Q: The target is a CopG family DNA-binding protein from Pseudomonadota: MQYPVLIEDGSETTAFGVVFPDLPGCFSAGDTLGSALLAAREAAAAWIEAAVEAGTAIPAPSGPGDVRNLADGKGWTLHLIDLDRPDDGVR

The starting binder is this nanobody: QWQLVESGGGLVQAGGSLRLSCTASGFTIRDFLEGWYRQTAGNEREWVAYIVKDGNAYYADSVKGRFTISRDNAKNTVYLQMNSLKPEDTAVYYCAALDEREWRFSWGQGTPVTVSS

The predicted pose of the binder on its target:
Amino acid sequence: MQYPVLIEDGSETTAFGVVFPDLPGCFSAGDTLGSALLAAREAAAAWIEAAVEAGTAIPAPSGPGDVRNLADGKGWTLHLIDLDRPDDGVR
Amino acid sequence: QWQLVESGGGLVQAGGSLRLSCTASGFTIRDFLEGWYRQTAGNEREWVAYIVKDGNAYYADSVKGRFTISRDNAKNTVYLQMNSLKPEDTAVYYCAALDEREWRFSWGQGTPVTVSS
């Protein structure tokens, strides 16, 4: 299942920043785009695991159009990340 | 000017404990998302933990059960309590904060931690 993320590109002195609009509070960063996305998957997995343990609903992913204006307003880029959800894995 | 300043790093023996602090100035951490990252020489920074506004905390598998992130809004400070330290925890530890309203990331300059065997 694909979730949108918003990415602030890094510079020579700053890191890439990644946020999940659909997972409140879930964010990551990395020195490269690849490491930032890897950290994002790990951070989201921890977020989802905690939600399952608490019995809290996992938000459905927003469509890219629903979050695009957030990215455009900040000069951030939009990316899609594949995440595993427990209810999708029951089969 | 928004700043994060890490402190509390140092030399500690394996099995020991250390508490890192990250104090913000120029902004109020209550409205931000906060996290810790670490970096060994020649490698990229790796995620360690983050804490959300409601106080829920999330950890990388490598530190789960040993590290605790917490926040003290009155002191504008985020902590990382590190217990049962191992030599592989040796790194420079960085604090990060995200302002979701302005979509601004802030980074600290890092505090070195060395865990000797």

Where do they meet?

A: The binder covers target strands carrying V19, F27 and A29, the loop at G25, and a helix running through A43, A46 and A50. All three CDR loops take part, along with several framework residues. Numbering runs sequentially along each chain, not by an antibody scheme. Every structure and binding effect here is computed, not measured.

Q: The first trial combines L33I, E34F and G35Y in CDR1. In which direction do they shift affinity?

A: Downward; predicted affinity drops. Binder L33 originally rests against target G25 and F27, while E34 and G35 only graze F27. The variant cannot be placed reliably, so no contact singles out a culprit. The start remains the parent sequence, the best so far.

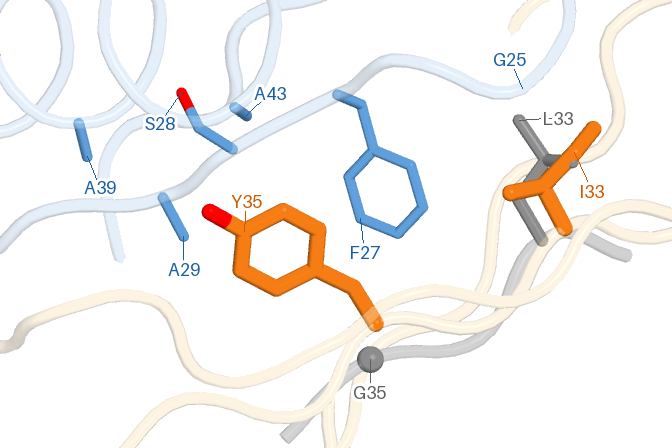
G35Y and L33I near target G25, F27 and A29, with old side chains gray, new ones orange and target residues blue. These views use one predicted model apiece and draw its polar contacts as dashes; the text goes by what most predictions agree on, which may be fewer bonds.

Q: Does combining E34I, L98H and W103L hurt or help binding?

A: Neither, by prediction, so the parent sequence stands. In CDR3, L103 reaches target I7, E8 and G17, and binder R104 forms a salt bridge with E8. However, H98 lacks the leucine's contact with target V19, and binder Y50 loses its hydrogen bond to the backbone of target A43. I34 makes no lasting contact. Gains and losses may cancel.

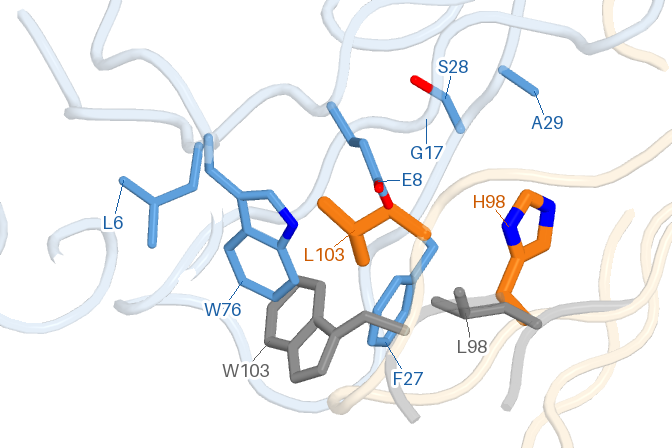
W103L and L98H near target E8, F27 and W76, with the old binder laid onto the new pose.

Q: Does G35W confer improved recognition of the target?

A: No, predicted recognition worsens sharply, and the swap is dropped. No dependable pose emerges. Glycine has no side chain, and its spot beside target F27 probably lacks room for a large ring, which also fits the trial containing G35Y.

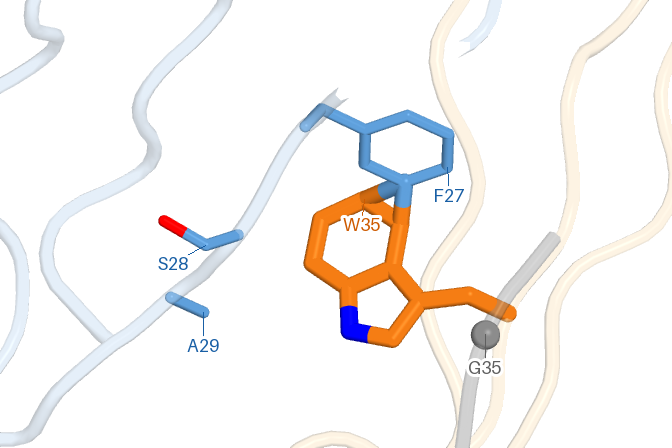
G35W beside target F27, S28 and A29.

Q: Which direction does binding move with W103L alone?

A: Upward in the prediction, making this the parent sequence. Tryptophan touches target L6, V19, L70 and W76. Leucine gives up L70 but adds I7 and E8, suggesting that a smaller hydrophobic side chain settles better against that strand. Binder K64 also gains a salt bridge to target E53.

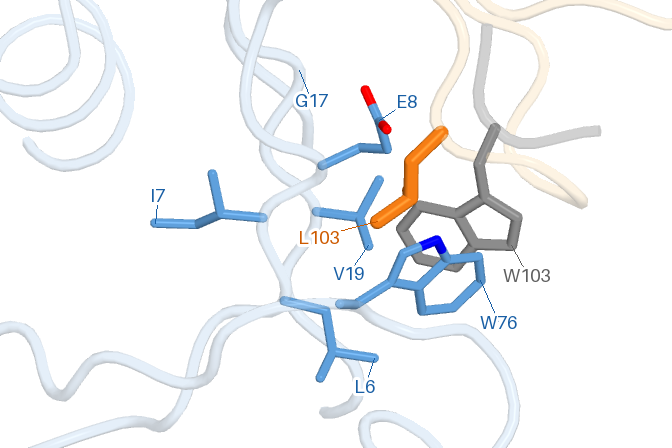
W103L among target L6, I7, E8, V19 and W76, with the old binder laid onto the new pose.

Q: Predict how L98W, R101L and L103N together shift affinity.

A: Downward; affinity likely drops steeply, and none is kept. In the parent sequence, L98 lies against target F27, R101 skims target K74 and W76, and L103 covers the patch around target V19. The variant has no reliable pose. Crowding at 98 or polarity at 103 could be responsible, but neither is isolated.

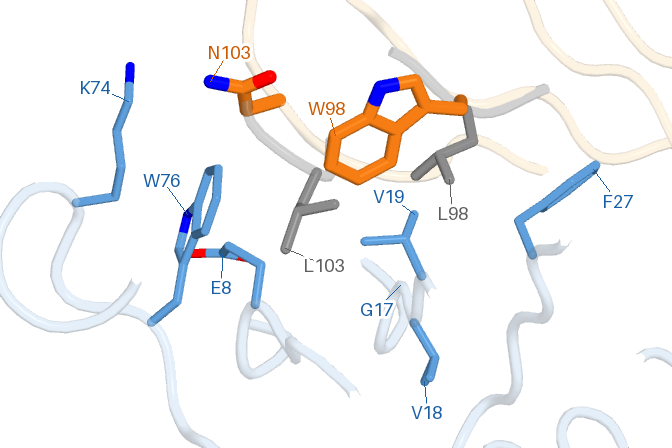
L103N and L98W near target V19, F27 and W76, with the variant laid onto the earlier pose.

Q: Say whether Y50F, in CDR2, hurts or helps.

A: It hurts predicted binding, so tyrosine stays. Phenylalanine still meets target C26, F27 and A43 and even adds G25 and W47, but it has no hydroxyl to bond with the A43 backbone. That hydrogen bond appears to be worth more than the extra packing.

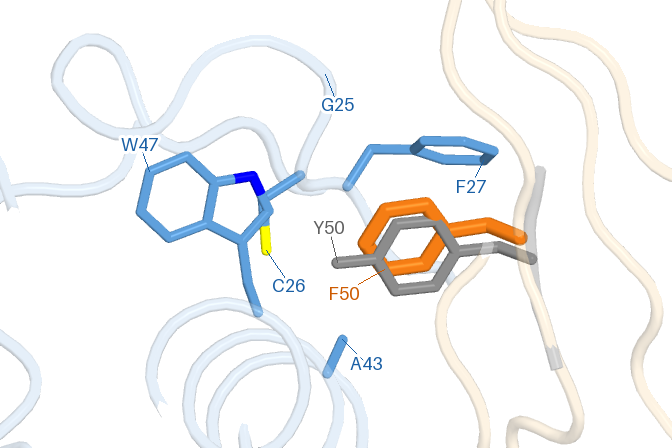
Y50F beside target C26, F27, A43 and W47.

Q: Does E34D improve recognition?

A: No; modelled recognition is essentially unaffected, and the parent sequence is retained. Both acidic side chains merely brush target F27, so shortening this one plausibly matters little.

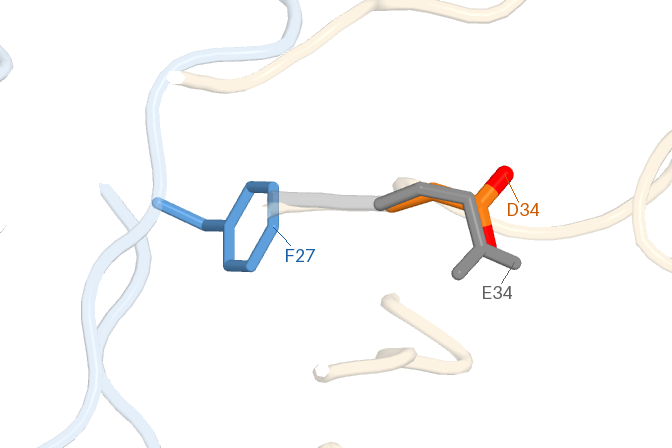
E34D beside target F27.

Q: Where does binding move with L33W, E34F and R101W?

A: Nowhere; it stays about flat in the prediction, and the swaps are set aside. W33 covers target G25 and F27 as leucine does, while F34 hardly reaches the target. The backbone of W101 hydrogen-bonds to target K74, but binder L103 loses target L6, I7 and E8, perhaps offsetting the gain.

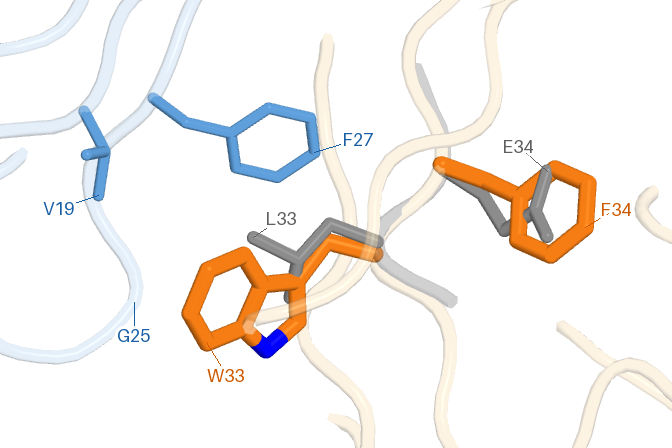
L33W and E34F near target V19, G25 and F27.

Q: Predict the direction in which L98I shifts affinity.

A: Upward; affinity likely rises, and I98 enters the parent sequence. Isoleucine keeps target F27 and adds G17, while binder R104 gains a salt bridge to target E8. The differently branched side chain may reseat CDR3 against the strands.

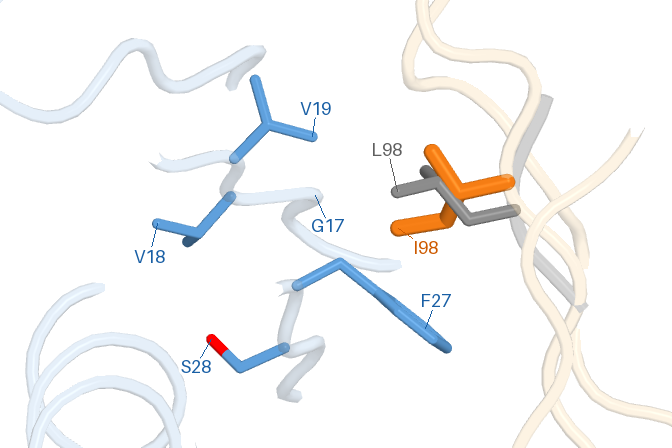
L98I near target G17, V19 and F27.

Q: Do L33I, L103D and R104L together hurt or help?

A: They hurt predicted binding badly and are discarded. The variant has no trustworthy pose, so only the old contacts offer clues. L103D puts a charge where leucine meets hydrophobic target I7, V19 and W76, and R104L removes the charged partner of target E8. L33I may also contribute.

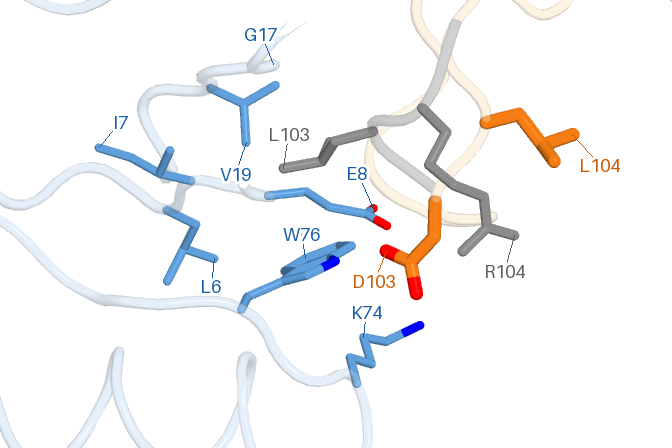
L103D and R104L near target I7, E8, V19 and W76, with the variant laid onto the earlier pose.

Q: Do L33N, V52T and I98L confer improved recognition?

A: Yes, predicted recognition improves, and all three pass into the parent sequence, restoring leucine at 98. Each keeps its predecessor's target partners: G25 and F27 for N33, G25 for T52, and G17 and F27 for L98. Binder L103 regains target L6, but the contacts do not clearly explain the improvement. Neutral polar side chains might suit the backbone around target G25, though no single swap can take the credit.

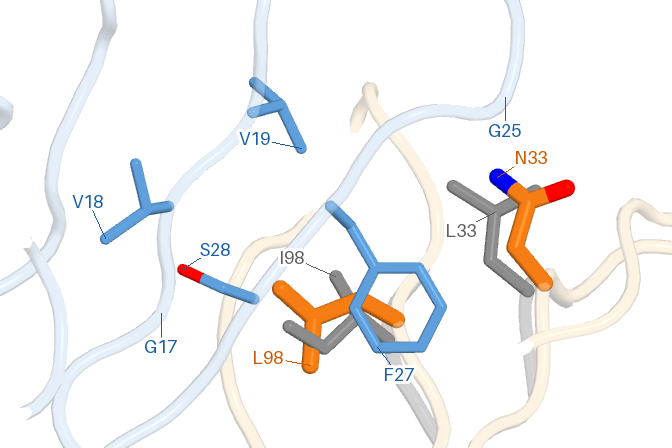
I98L and L33N near target G17, G25 and F27.

Q: Which direction does binding move with F32V, Y50F and L98V?

A: Downward, as computed, so the parent sequence holds. Position 32 has no stable target contact either way. V98 trades target G17 for V19, and binder L103 slips off target I7 and E8. F50 again forfeits the hydrogen bond to target A43, a plausible contributor given its effect alone.

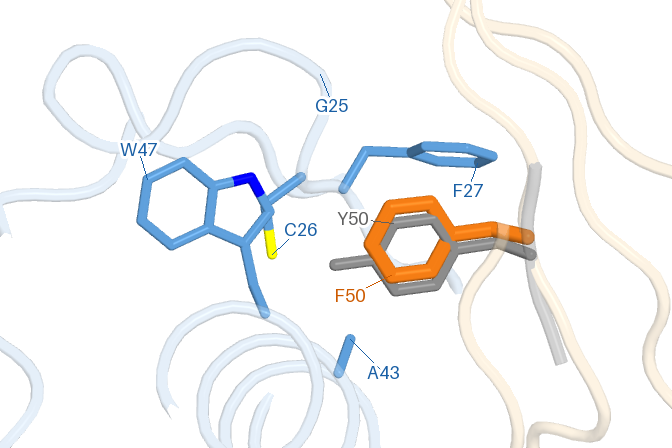
Y50F among target C26, F27, A43 and W47.

Q: Predict how Y58V, in CDR2, shifts affinity.

A: Downward; affinity likely drops a long way, and Y58 stays. Its ring spans A46, W47 and A50 on the target helix, whereas valine falls short of A50. The pose shifts, and binder Y50 loses its bond to target A43.

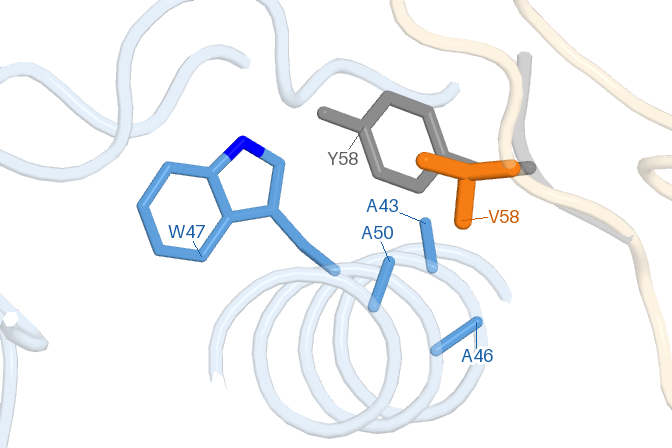
Y58V against target A43, A46, W47 and A50.

Q: Does Y58I hurt or help?

A: It is predicted to hurt greatly and is not kept. Isoleucine also misses target A50, with a shifted pose and the same hydrogen bond lost. Hydrophobicity alone seems a poor substitute for the broad ring.

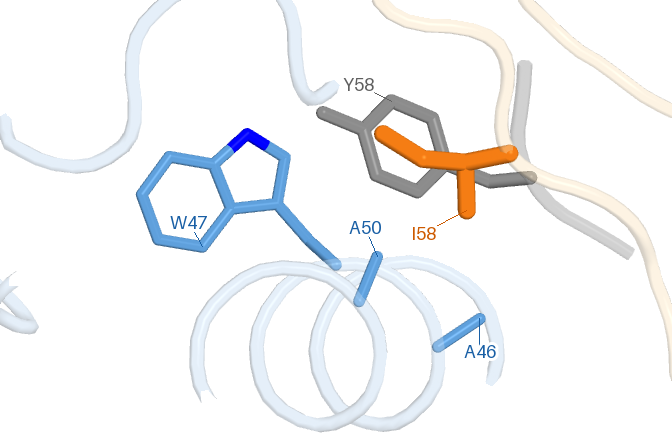
Y58I against target A46, W47 and A50.

Q: Does Y58E improve recognition?

A: No, modelled recognition is far worse, so tyrosine remains. Contact with target A50 and the bond from binder Y50 disappear again, as does the salt bridge from binder R104 to target E8. All three replacements suggest that Y58 braces the binder on the helix.

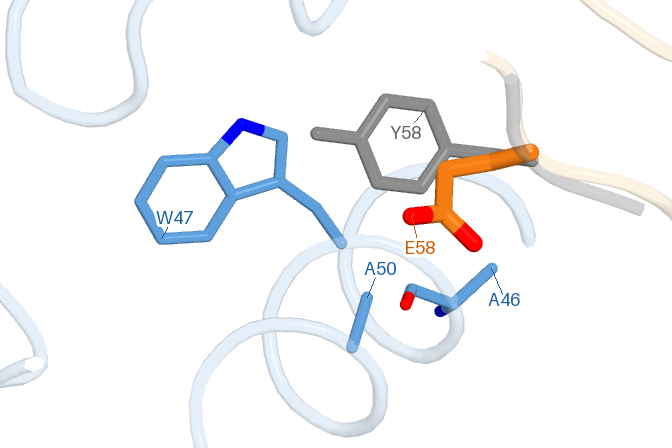
Y58E against target A46, W47 and A50.

Q: Which way does binding move with T52D?

A: Sharply downward in the prediction, leaving the parent sequence unchanged. Aspartate still touches target G25, while binder L103 loses target I7 and E8. Since valine and threonine are both accommodated, the cost may come from burying a negative charge near the loop's backbone carbonyls.

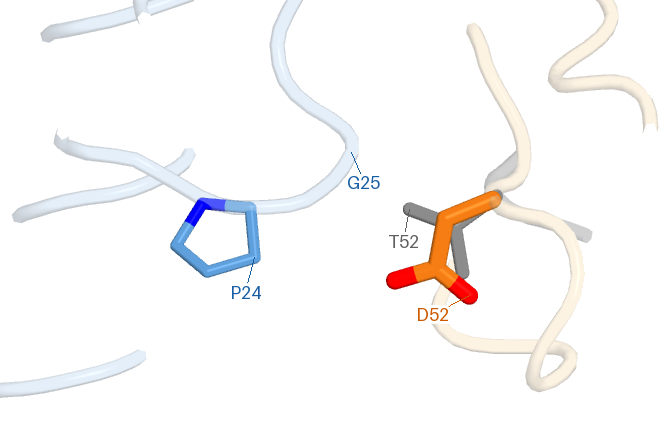
T52D beside target P24 and G25.

Q: Predict the direction in which N33T shifts affinity.

A: Downward; affinity likely falls heavily, and N33 stays. Threonine holds target F27 but loses G25, which leucine, tryptophan and asparagine all reach. Branching right next to the backbone may fit poorly here. Both trials containing L33I agree, although they include other swaps.

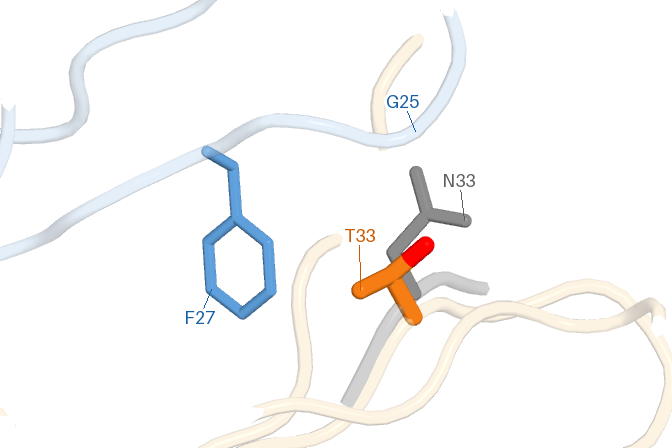
N33T beside target G25 and F27.

Q: Which design is best overall?

A: The one carrying L33N, V52T and W103L. It is predicted to bind far better than the start, with a confidently modelled interface. Its sequence is: QWQLVESGGGLVQAGGSLRLSCTASGFTIRDFNEGWYRQTAGNEREWVAYITKDGNAYYADSVKGRFTISRDNAKNTVYLQMNSLKPEDTAVYYCAALDERELRFSWGQGTPVTVSS

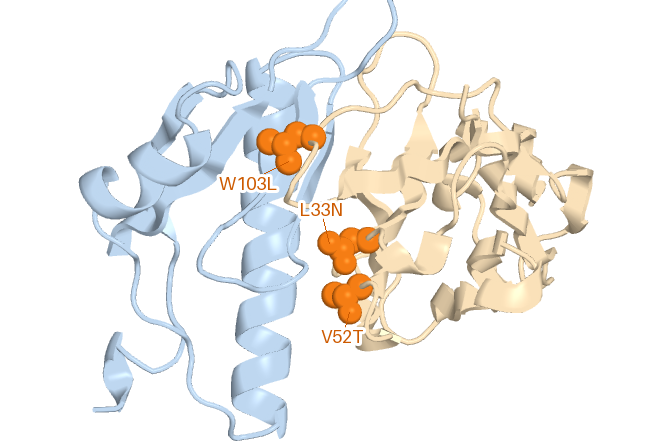
The final complex, with the target pale blue, the binder pale orange and side chains that differ from the start as orange spheres.

Q: What does this target want from a binder?

A: At the target helix, the predictions favor two binder tyrosines: Y50 to hydrogen-bond with the A43 backbone, and Y58 to reach across to A50. Along the strands, they favor medium-sized hydrophobic side chains, leucine at 103 and leucine or isoleucine at 98, with R104 pairing with target E8. Beside target G25, they favor neutral N33 and T52, which arrive as part of a combination. Framework Y37, R45, W47 and W107 also contact the target but are never varied, while binder position 34 looks permissive.

The predictions argue against bulk at binder position 35, threonine and perhaps isoleucine at 33, and a negative charge at 52. They also disfavor losing the hydroxyl at 50 or the ring at 58. Polar or charged residues at 103 look risky too, though that evidence comes only from combined swaps.